Shaping a minibinder against 3-oxoacyl-ACP reductase

The binder covers a surface of charged and polar loops, dotted with hydrophobic side chains and bordered by a helix, on 3-oxoacyl-acyl-carrier protein reductase from Pseudomonadota. All structures and effects described here are model predictions, untested by experiment.

The target sequence is: MTELDGKVALITGAARNIGRAIALELAAGGAAVMGVALSDETGLGEMVAAVEAEGGRAAWQLADVTNPDSVRAAIEATLERFGRIDILVNNAAIRGEVAFGEMTLAQWHQVLGVTLDGPFLCSQAALDALTASSAGAIINIGGLTAYTGAKQRAHVVTAKAGLDGLTKALAQELAERGITVNLVSPGLIDTVRGGHSAAQPDHHKHRTTLVGRRGRPQEVAAMVRYLAGPNGRYLTGQTMHVNGGAYLP

The starting binder, with 69 residues and three helices, is: PDLKKMTEEELFNYLANEHINLMVEYQAQGMTGIEADKAIRERLMEILAENGVDPDAYIDDHFIYFHDG

Predicted structure:
């Protein structure tokens, strides 16, 4: 199926894990993909090579999503390379665990800057291109803890919860431009950390989800592809929880 | 801290917090976010090597969105 033929996607945080899976999945759907990351040139190069090995089109660019000039440069590079932007995936985020009593304002701002301000800046910078698309789509990547809370993550939880509000605000305001805005909230996804698996031993994988295992990055990417495609056009302002039943809204 | 004795999850959290702290420090010195991140990667690799931990295992995968459990 090539339901995204002729479309162009810009994906933040695309070098590894969920972001890479999203890039690969959208490319498998026929989209050209521009992947950005802060400095992981190796991971971005591997993403592009993987897309091209399957006959797809991809490019990469370094971008700091907290810097408006860097964001504008990434939009311009995407337009120069592929001529349009139809799909924006806001996946870049950072994490940390800091006891609330020890959390500094600087740590707070770093996490909110990437995870919440980044999607704001990228969506604003891509707005004209998304408006020119016949089927513009913004997909924000949230997180399970925005809905459950988590100790030592006040900054991460707040930023991810803020994406829910941003999704609703932009869905309301951008509908008249033909742009859908949705949030995909992953939970308990197996990822690779610097060449090491983040997966738990098999006998622990089934303790926290109703389906009895952790999810795969491709399962998150499949939801993003659905929302970005022709069958997602009636979904806007919505949160899609991809968590094996770890949280029931 | 004794990095060789950390669990994988403890090490990732340590590295994530160090990354944020160094980002604040380096940007205060006038580096761009991209320049700072490259320098942080090099610095974290040095710290891991100095503490007997394979640095290639951890540096490029520092955006972990969820912890297990």
């Amino acid at each position: 199926m090539t339901e995204l033929d002729g479309k162009v996607a810009l994906i933040t945080g695309a070098a590894r894990n969920i972001g890479r899976a999203i890039a690969l999945e959208l490319a498998a759907g026929g989209a050209a993909v521009m992947g950005v990351a802060l400095s992981d040139e190796t991971g971005l190069g591997e993403m592009v090579a993987a897309v091209e090995a399957e006959g797809g089109r991809a490019a990469w660019q370094l971008a700091d999503v907290t810097n408006p000039d860097s964001v504008r440069a990434a939009i311009e590079a995407t337009l120069e390379r592929f001529g349009r932007i139809d799909i924006l995936v806001n996946n870049a985020a950072i994490r940390g665990e800091v006891a609330f009593g020890e959390m500094t304002l600087a740590q707070w701002h770093q996490v909110l800057g990437v995870t919440l301000d980044g999607p704001f800046l990228c969506s604003q910078a891509a707005l004209d291109a998304l408006t020119a698309s016949s089927a513009g789509a913004i997909i924000n990547i949230g997180g399970l803890t925005a809905y459950t809370g988590a100790k030592q993550r006040a900054h991460v939880v707040t930023a991810k919860a803020g994406l829910d509000g941003l999704t609703k605000a932009l869905a309301q305001e951008l509908a008249e431009r033909g742009i859908t805005v949705n949030l995909v909230s992953p939970g308990l996804i197996d990822t690779v950390r610097g060449g090491h698996s983040a997966a738990q031993p098999d006998h622990h994988k089934h303790r926290t989800t109703l389906v009895g295992r952790r999810g795969r990055p491709q399962e998150v990417a499949a939801m993003v592809r659905y929302l970005a495609g022709p069958n997602g056009r009636y979904l806007t302002g919505q949160t899609m929880h991809v968590n094996g039943g770890a949280y029931l809204p | 801290p004794d990095l060789k004795k950390m669990t994988e999850e403890e090490l990732f959290n340590y590295l994530a917090n160090e990354h944020i702290n160094l980002m604040v420090e380096y940007q205060a010195q006038g580096m761009t976010g991209i320049e700072a991140d490259k320098a942080i990667r090099e610095r974290l690799m040095e710290i891991l090597a100095e503490n007997g931990v394979d640095p290639d295992a951890y540096i490029d995968d520092h955006f972990i969105y969820f912890h297990d459990g």

Each step makes substitutions in the parent sequence, the best binder so far, and is compared with it.

What happens with Ala57Lys, in the binder's third helix? It is predicted to strengthen binding greatly and is carried forward. Alanine rested against the target's His196, whereas lysine has no lasting partner. The binder shifts, bringing its Tyr65 against the target's Arg95 and its His67 against the target's Leu38, so the benefit may be indirect.

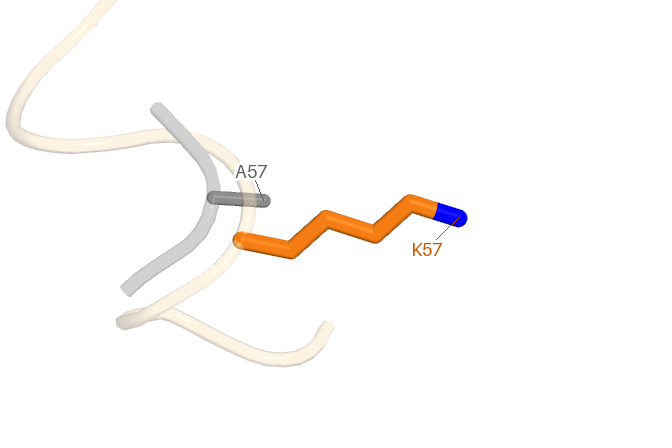
Ala57Lys, with the old binder laid onto the new pose, the old side chain gray and the new orange; target residues, blue in close-ups, are too distant to appear. The close-ups each come from a single predicted structure, whose polar contacts are dashed; some don't hold up in repeat predictions, and the text doesn't count them.

How does Lys38Ala fare in the second helix? It is predicted to weaken binding sharply. The salt bridge to the target's Glu41 disappears, the binder moves, and its Tyr65 leaves the target's Arg95. Losing the long polar side chain may matter as much as losing the charge.

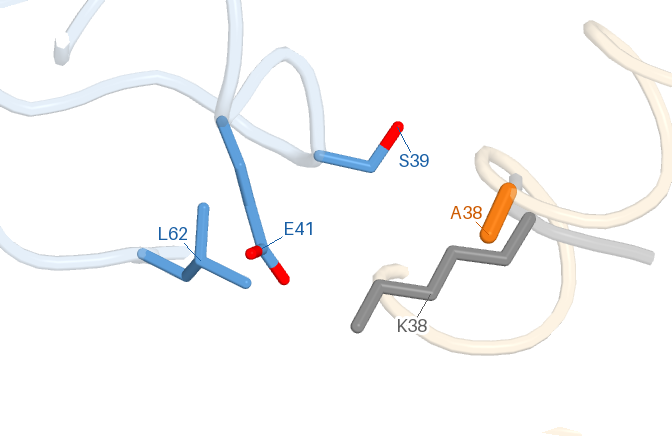
Lys38Ala with target Ser39, Glu41 and Leu62.

What about Glu9Asp + Asp37Glu, in the first and second helices? The pair is predicted to impair binding severely. Asp9 gains salt bridges to the target's Arg193 and Lys205, and Glu37 keeps the contacts with target Leu38 and Ser39. But the pose changes, separating binder Lys38 from target Glu41 and binder Asp61 from target Arg193 and Gly194. Neither substitution can be blamed alone.

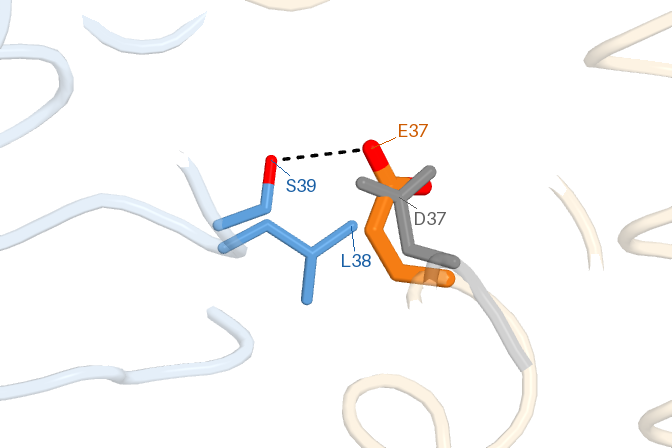
Asp37Glu with target Leu38 and Ser39.

What follows from Met23Phe + Gln27Asn, both in the first helix? Binding is predicted to weaken greatly. Phenylalanine keeps methionine's contact with the target's Gln110 and also reaches its Leu38, while position 27 remains peripheral. The binder shifts and its Asn13 loses a hydrogen bond to the target's Glu97 backbone, perhaps because the rigid ring fits less easily.

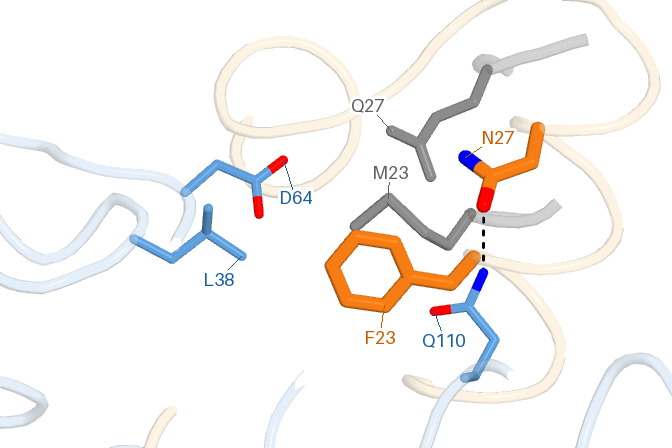
Met23Phe + Gln27Asn with target Leu38, Asp64 and Gln110.

How does the second helix respond to Asp37Arg? This step is predicted to impair binding heavily. Aspartate lay against the target's Leu38 and hydrogen-bonded to its Ser39. With arginine, no reliable placement of the binder emerges, suggesting that a long, positive side chain suits this spot poorly.

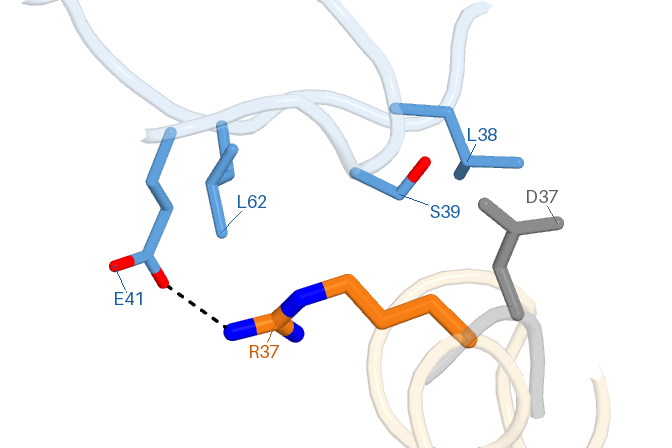
Asp37Arg with target Leu38, Ser39, Glu41 and Leu62.

What do Ala16Gln + Phe63Tyr do in the first and third helices? Together they are predicted to weaken binding substantially. Gln16 only grazes the target's Arg95, while position 63 moves from near target Ser39 onto Arg193. Binder Asp61 loses target Arg193 and Gly194, and binder Ile64 leaves target Arg16, a rearrangement that may cost more than it gains.

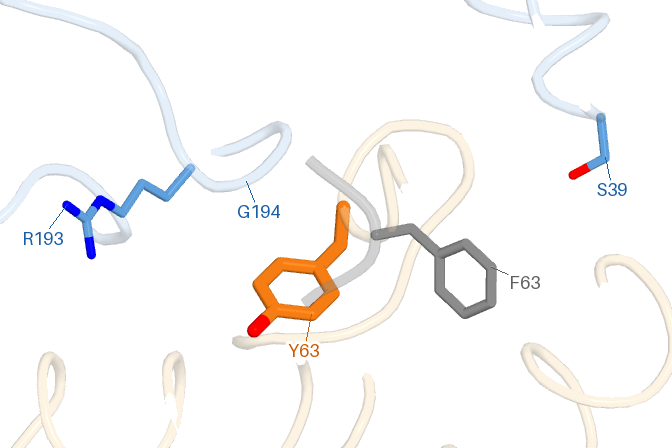
Phe63Tyr with target Ser39, Arg193 and Gly194.

How do Phe63Thr + Ile64Tyr play out in the third helix? They are predicted to impair binding. Thr63 has no stable partner, and Tyr64 gives up isoleucine's contact with the target's Arg16 to brush its Ala93 and Arg95. The shifted binder also loses the backbone hydrogen bond between its Phe66 and target Arg95, a plausible cost.

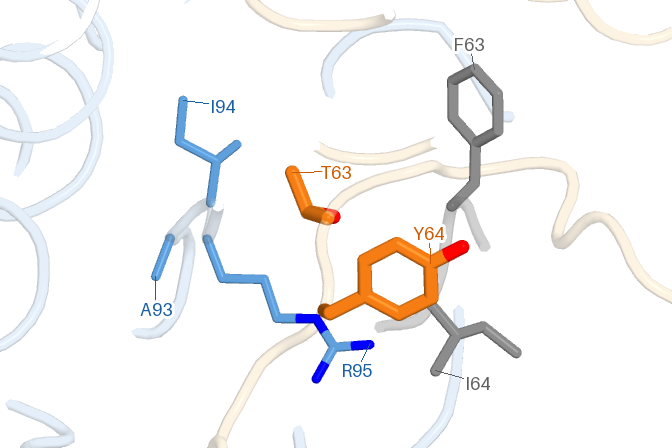
Phe63Thr + Ile64Tyr with target Ala93, Ile94 and Arg95, the old binder laid onto the new pose.

What comes of Met23Lys + Ile34Ser, in the first and second helices? Binding is predicted to weaken drastically, and no dependable pose remains. Methionine lay against the target's Gln110, and isoleucine against its Leu62 and Ala63. Making both polar probably removes useful hydrophobic packing, though their shares are unknown.

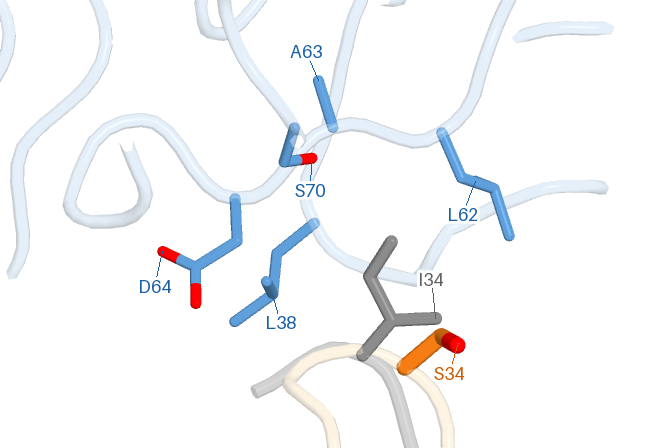
Ile34Ser with target Leu38, Leu62, Ala63, Asp64 and Ser70, the variant laid onto the earlier pose.

And Tyr65Val + Phe66Gln, late in the third helix? This pair is predicted to weaken binding. Valine still touches the target's Arg95 and Arg193, and glutamine keeps the backbone bond to Arg95 while adding another hydrogen bond. However, position 66 leaves target Ile94, and binder His67 leaves target Leu38. The aromatic rings may offer packing that an extra polar bond cannot replace.

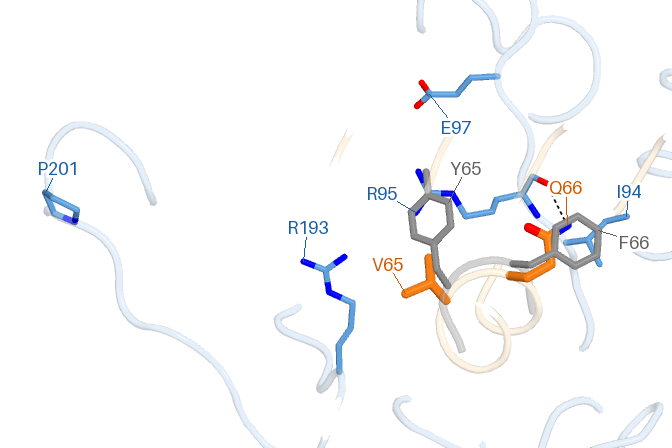
Tyr65Val + Phe66Gln with target Ile94, Arg95, Glu97, Arg193 and Pro201.

What does Ile64Ala do in the same helix? Predicted binding stays about level, and the parent sequence is kept. Close contact with the target's Arg16 fades to a light touch, while binder Glu9 gains a salt bridge to target Lys205. Isoleucine's bulk appears dispensable.

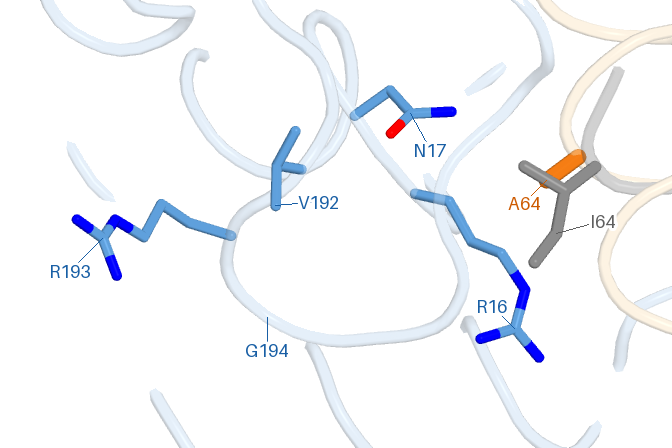
Ile64Ala with target Arg16, Asn17 and Val192 to Gly194.

Where do Glu9Asp + Lys38Gln lead? They are predicted to leave binding essentially unchanged and are not adopted. Asp9 trades an unfavorable neighbor, the target's Glu97, for a salt bridge to its Arg193, while Gln38 forfeits the bridge to target Glu41. The effects may cancel, or glutamine may stand in for lysine better than alanine does.

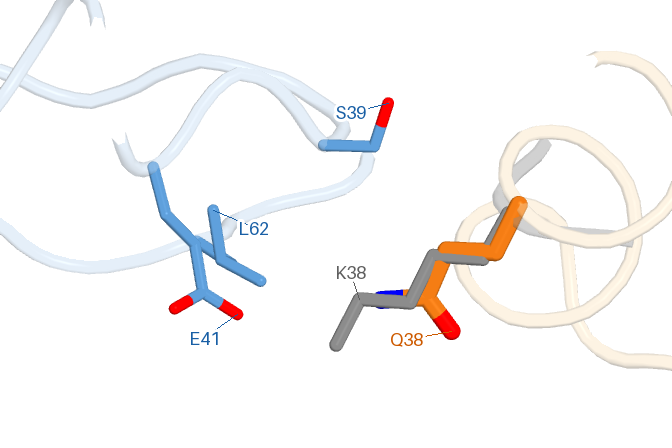
Lys38Gln with target Ser39, Glu41 and Leu62.

What is the effect of Asp37Glu + Tyr65Trp? The pair is predicted to improve binding, and both substitutions join Lys57 in the parent sequence. Glu37 preserves the contacts with target Leu38 and Ser39. Trp65 lies against target Arg95 and Arg193, as tyrosine did, and adds a backbone hydrogen bond to Arg95. Binder Asp68 also engages target Arg95 and Thr191, although binder Lys38 loses its salt bridge. A broad indole ring suits arginine's flat charged group, but this step cannot assign it the credit.

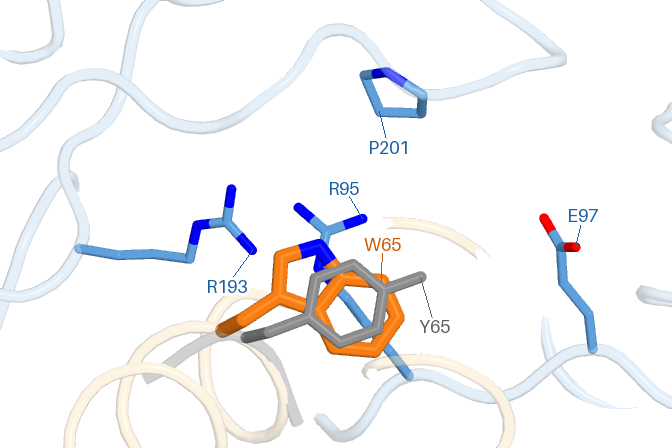
Tyr65Trp with target Arg95, Glu97, Arg193 and Pro201.

How does Ile64Asp compare with this parent sequence? It is predicted to impair binding greatly. Aspartate forms a salt bridge with the target's Arg16, but sits near its negative Asp40 and gives up contact with its Arg193. Binder Trp65 also loses its hydrogen bond to target Arg95. Since alanine was tolerated earlier, the charge is a likelier problem than the smaller size.

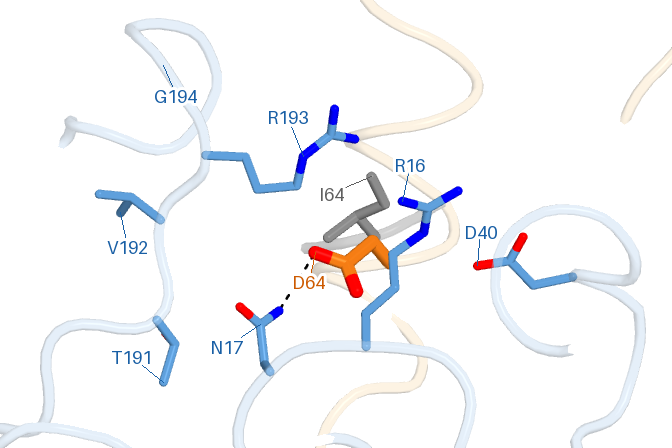
Ile64Asp with target Arg16, Asn17, Asp40 and Thr191 to Gly194.

What about Gln27Phe in the first helix? Binding is predicted to weaken. Glutamine only skimmed the target's Asp64 and Gln110, whereas phenylalanine settles against Gln110. The contacts do not explain the decline.

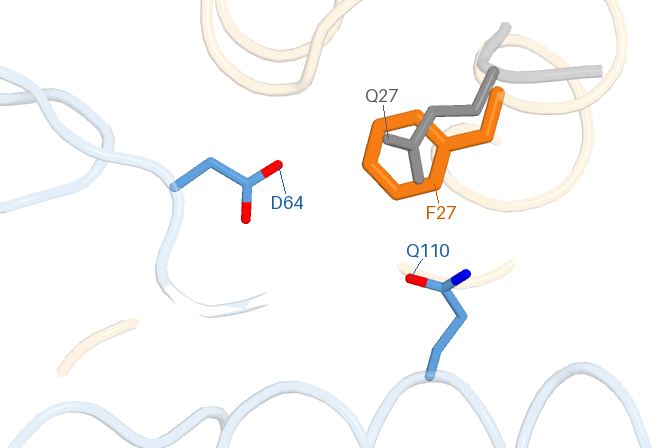
Gln27Phe with target Asp64 and Gln110.

How do Ile34Ala + Glu42Ala affect the second helix? They are predicted to impair binding. Alanine at 34 no longer reaches the target's Leu62 and Ala63, and position 42 has no persistent partner either way. Lost hydrophobic contact is the likelier cause, though an effect of Glu42Ala cannot be excluded.

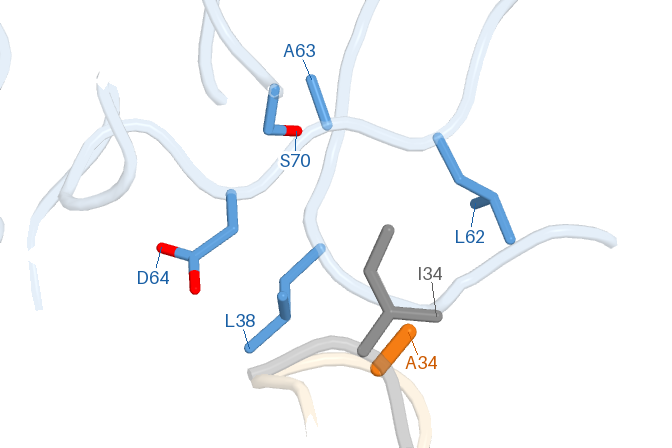
Ile34Ala with target Leu38, Leu62, Ala63, Asp64 and Ser70.

What happens with Glu8Arg + Gly69Ala, near opposite ends of the binder? They are predicted to weaken binding markedly. Position 8 loses its salt bridge to the target's Arg193, and position 69 trades a backbone hydrogen bond to target Lys160 for contact with Pro186. Binder Phe12 and Asp61 also leave target Arg193 as the pose shifts. Charge repulsion, crowding at the tail, or both could be responsible.

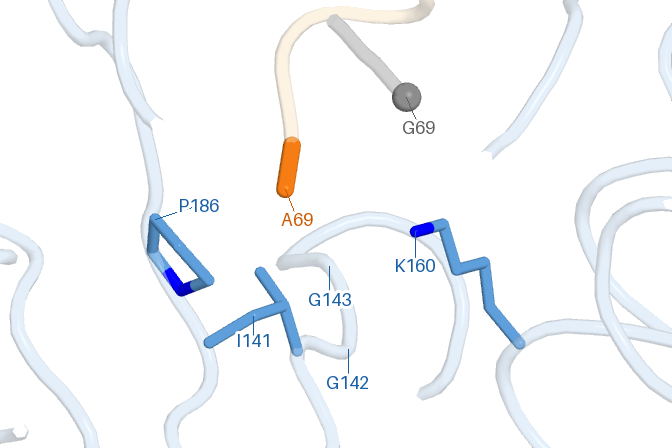
Gly69Ala with target Ile141 to Gly143, Lys160 and Pro186, the old binder laid onto the new pose.

What does Glu9Arg bring to the first helix? Little change in binding is predicted, so Glu9 stays. Glutamate paired with the target's Lys205 but sat near its acidic Glu97 and Asp202. Arginine pairs with Glu97 but approaches target Arg153. This mixed patch seems to offer either charge both attraction and repulsion.

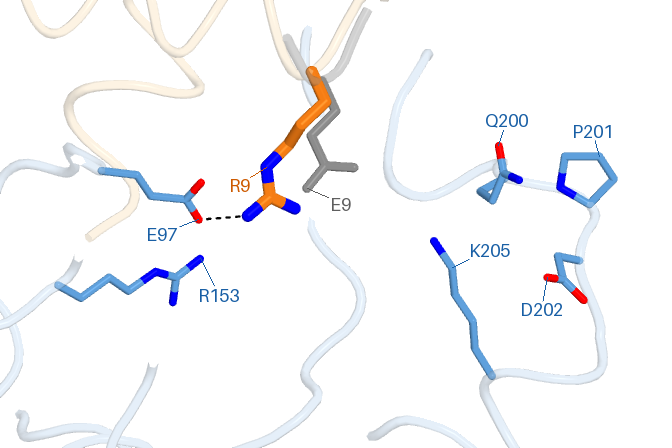
Glu9Arg with target Glu97, Arg153, Gln200 to Asp202 and Lys205.

The best design carries Asp37Glu + Ala57Lys + Tyr65Trp. It is predicted to bind far more strongly than the starting binder, with a confidently modelled interface.

Its sequence is: PDLKKMTEEELFNYLANEHINLMVEYQAQGMTGIEAEKAIRERLMEILAENGVDPDKYIDDHFIWFHDG

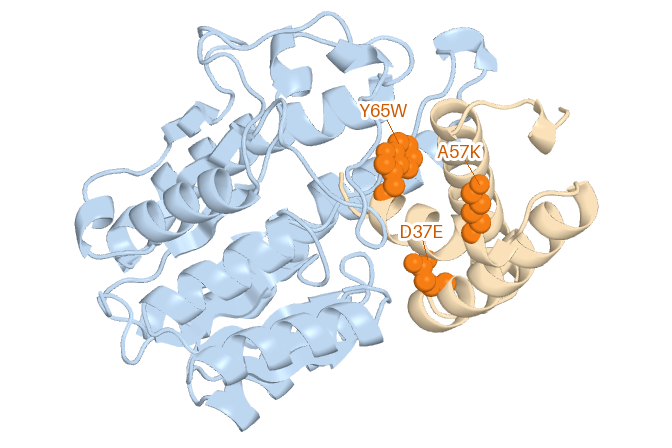
The final complex, with the target pale blue, the binder pale orange and the substituted side chains as orange spheres.

The predictions favor a binder that embraces the target's Arg95 and Arg193, using aromatic residues at binder positions 65 and 66, an acid at 8, and backbone hydrogen bonds from a tail ending in glycine. They also favor isoleucine at 34 against target Leu62 and Ala63, methionine at 23 against target Gln110, an acid at 37 beside target Ser39, and lysine over alanine at 57. Binder Asn13 and Asn17 hydrogen-bond to the target's Glu97 backbone, and binder Ile20 lies against target Ile94, though these positions are never varied.

Binder position 9 appears to accept either charge, and 64 can be small if uncharged. The predictions argue against arginine at 37, alanine at 38, aspartate at 64 and phenylalanine at 27, and against gaining a salt bridge at the expense of the surrounding contacts.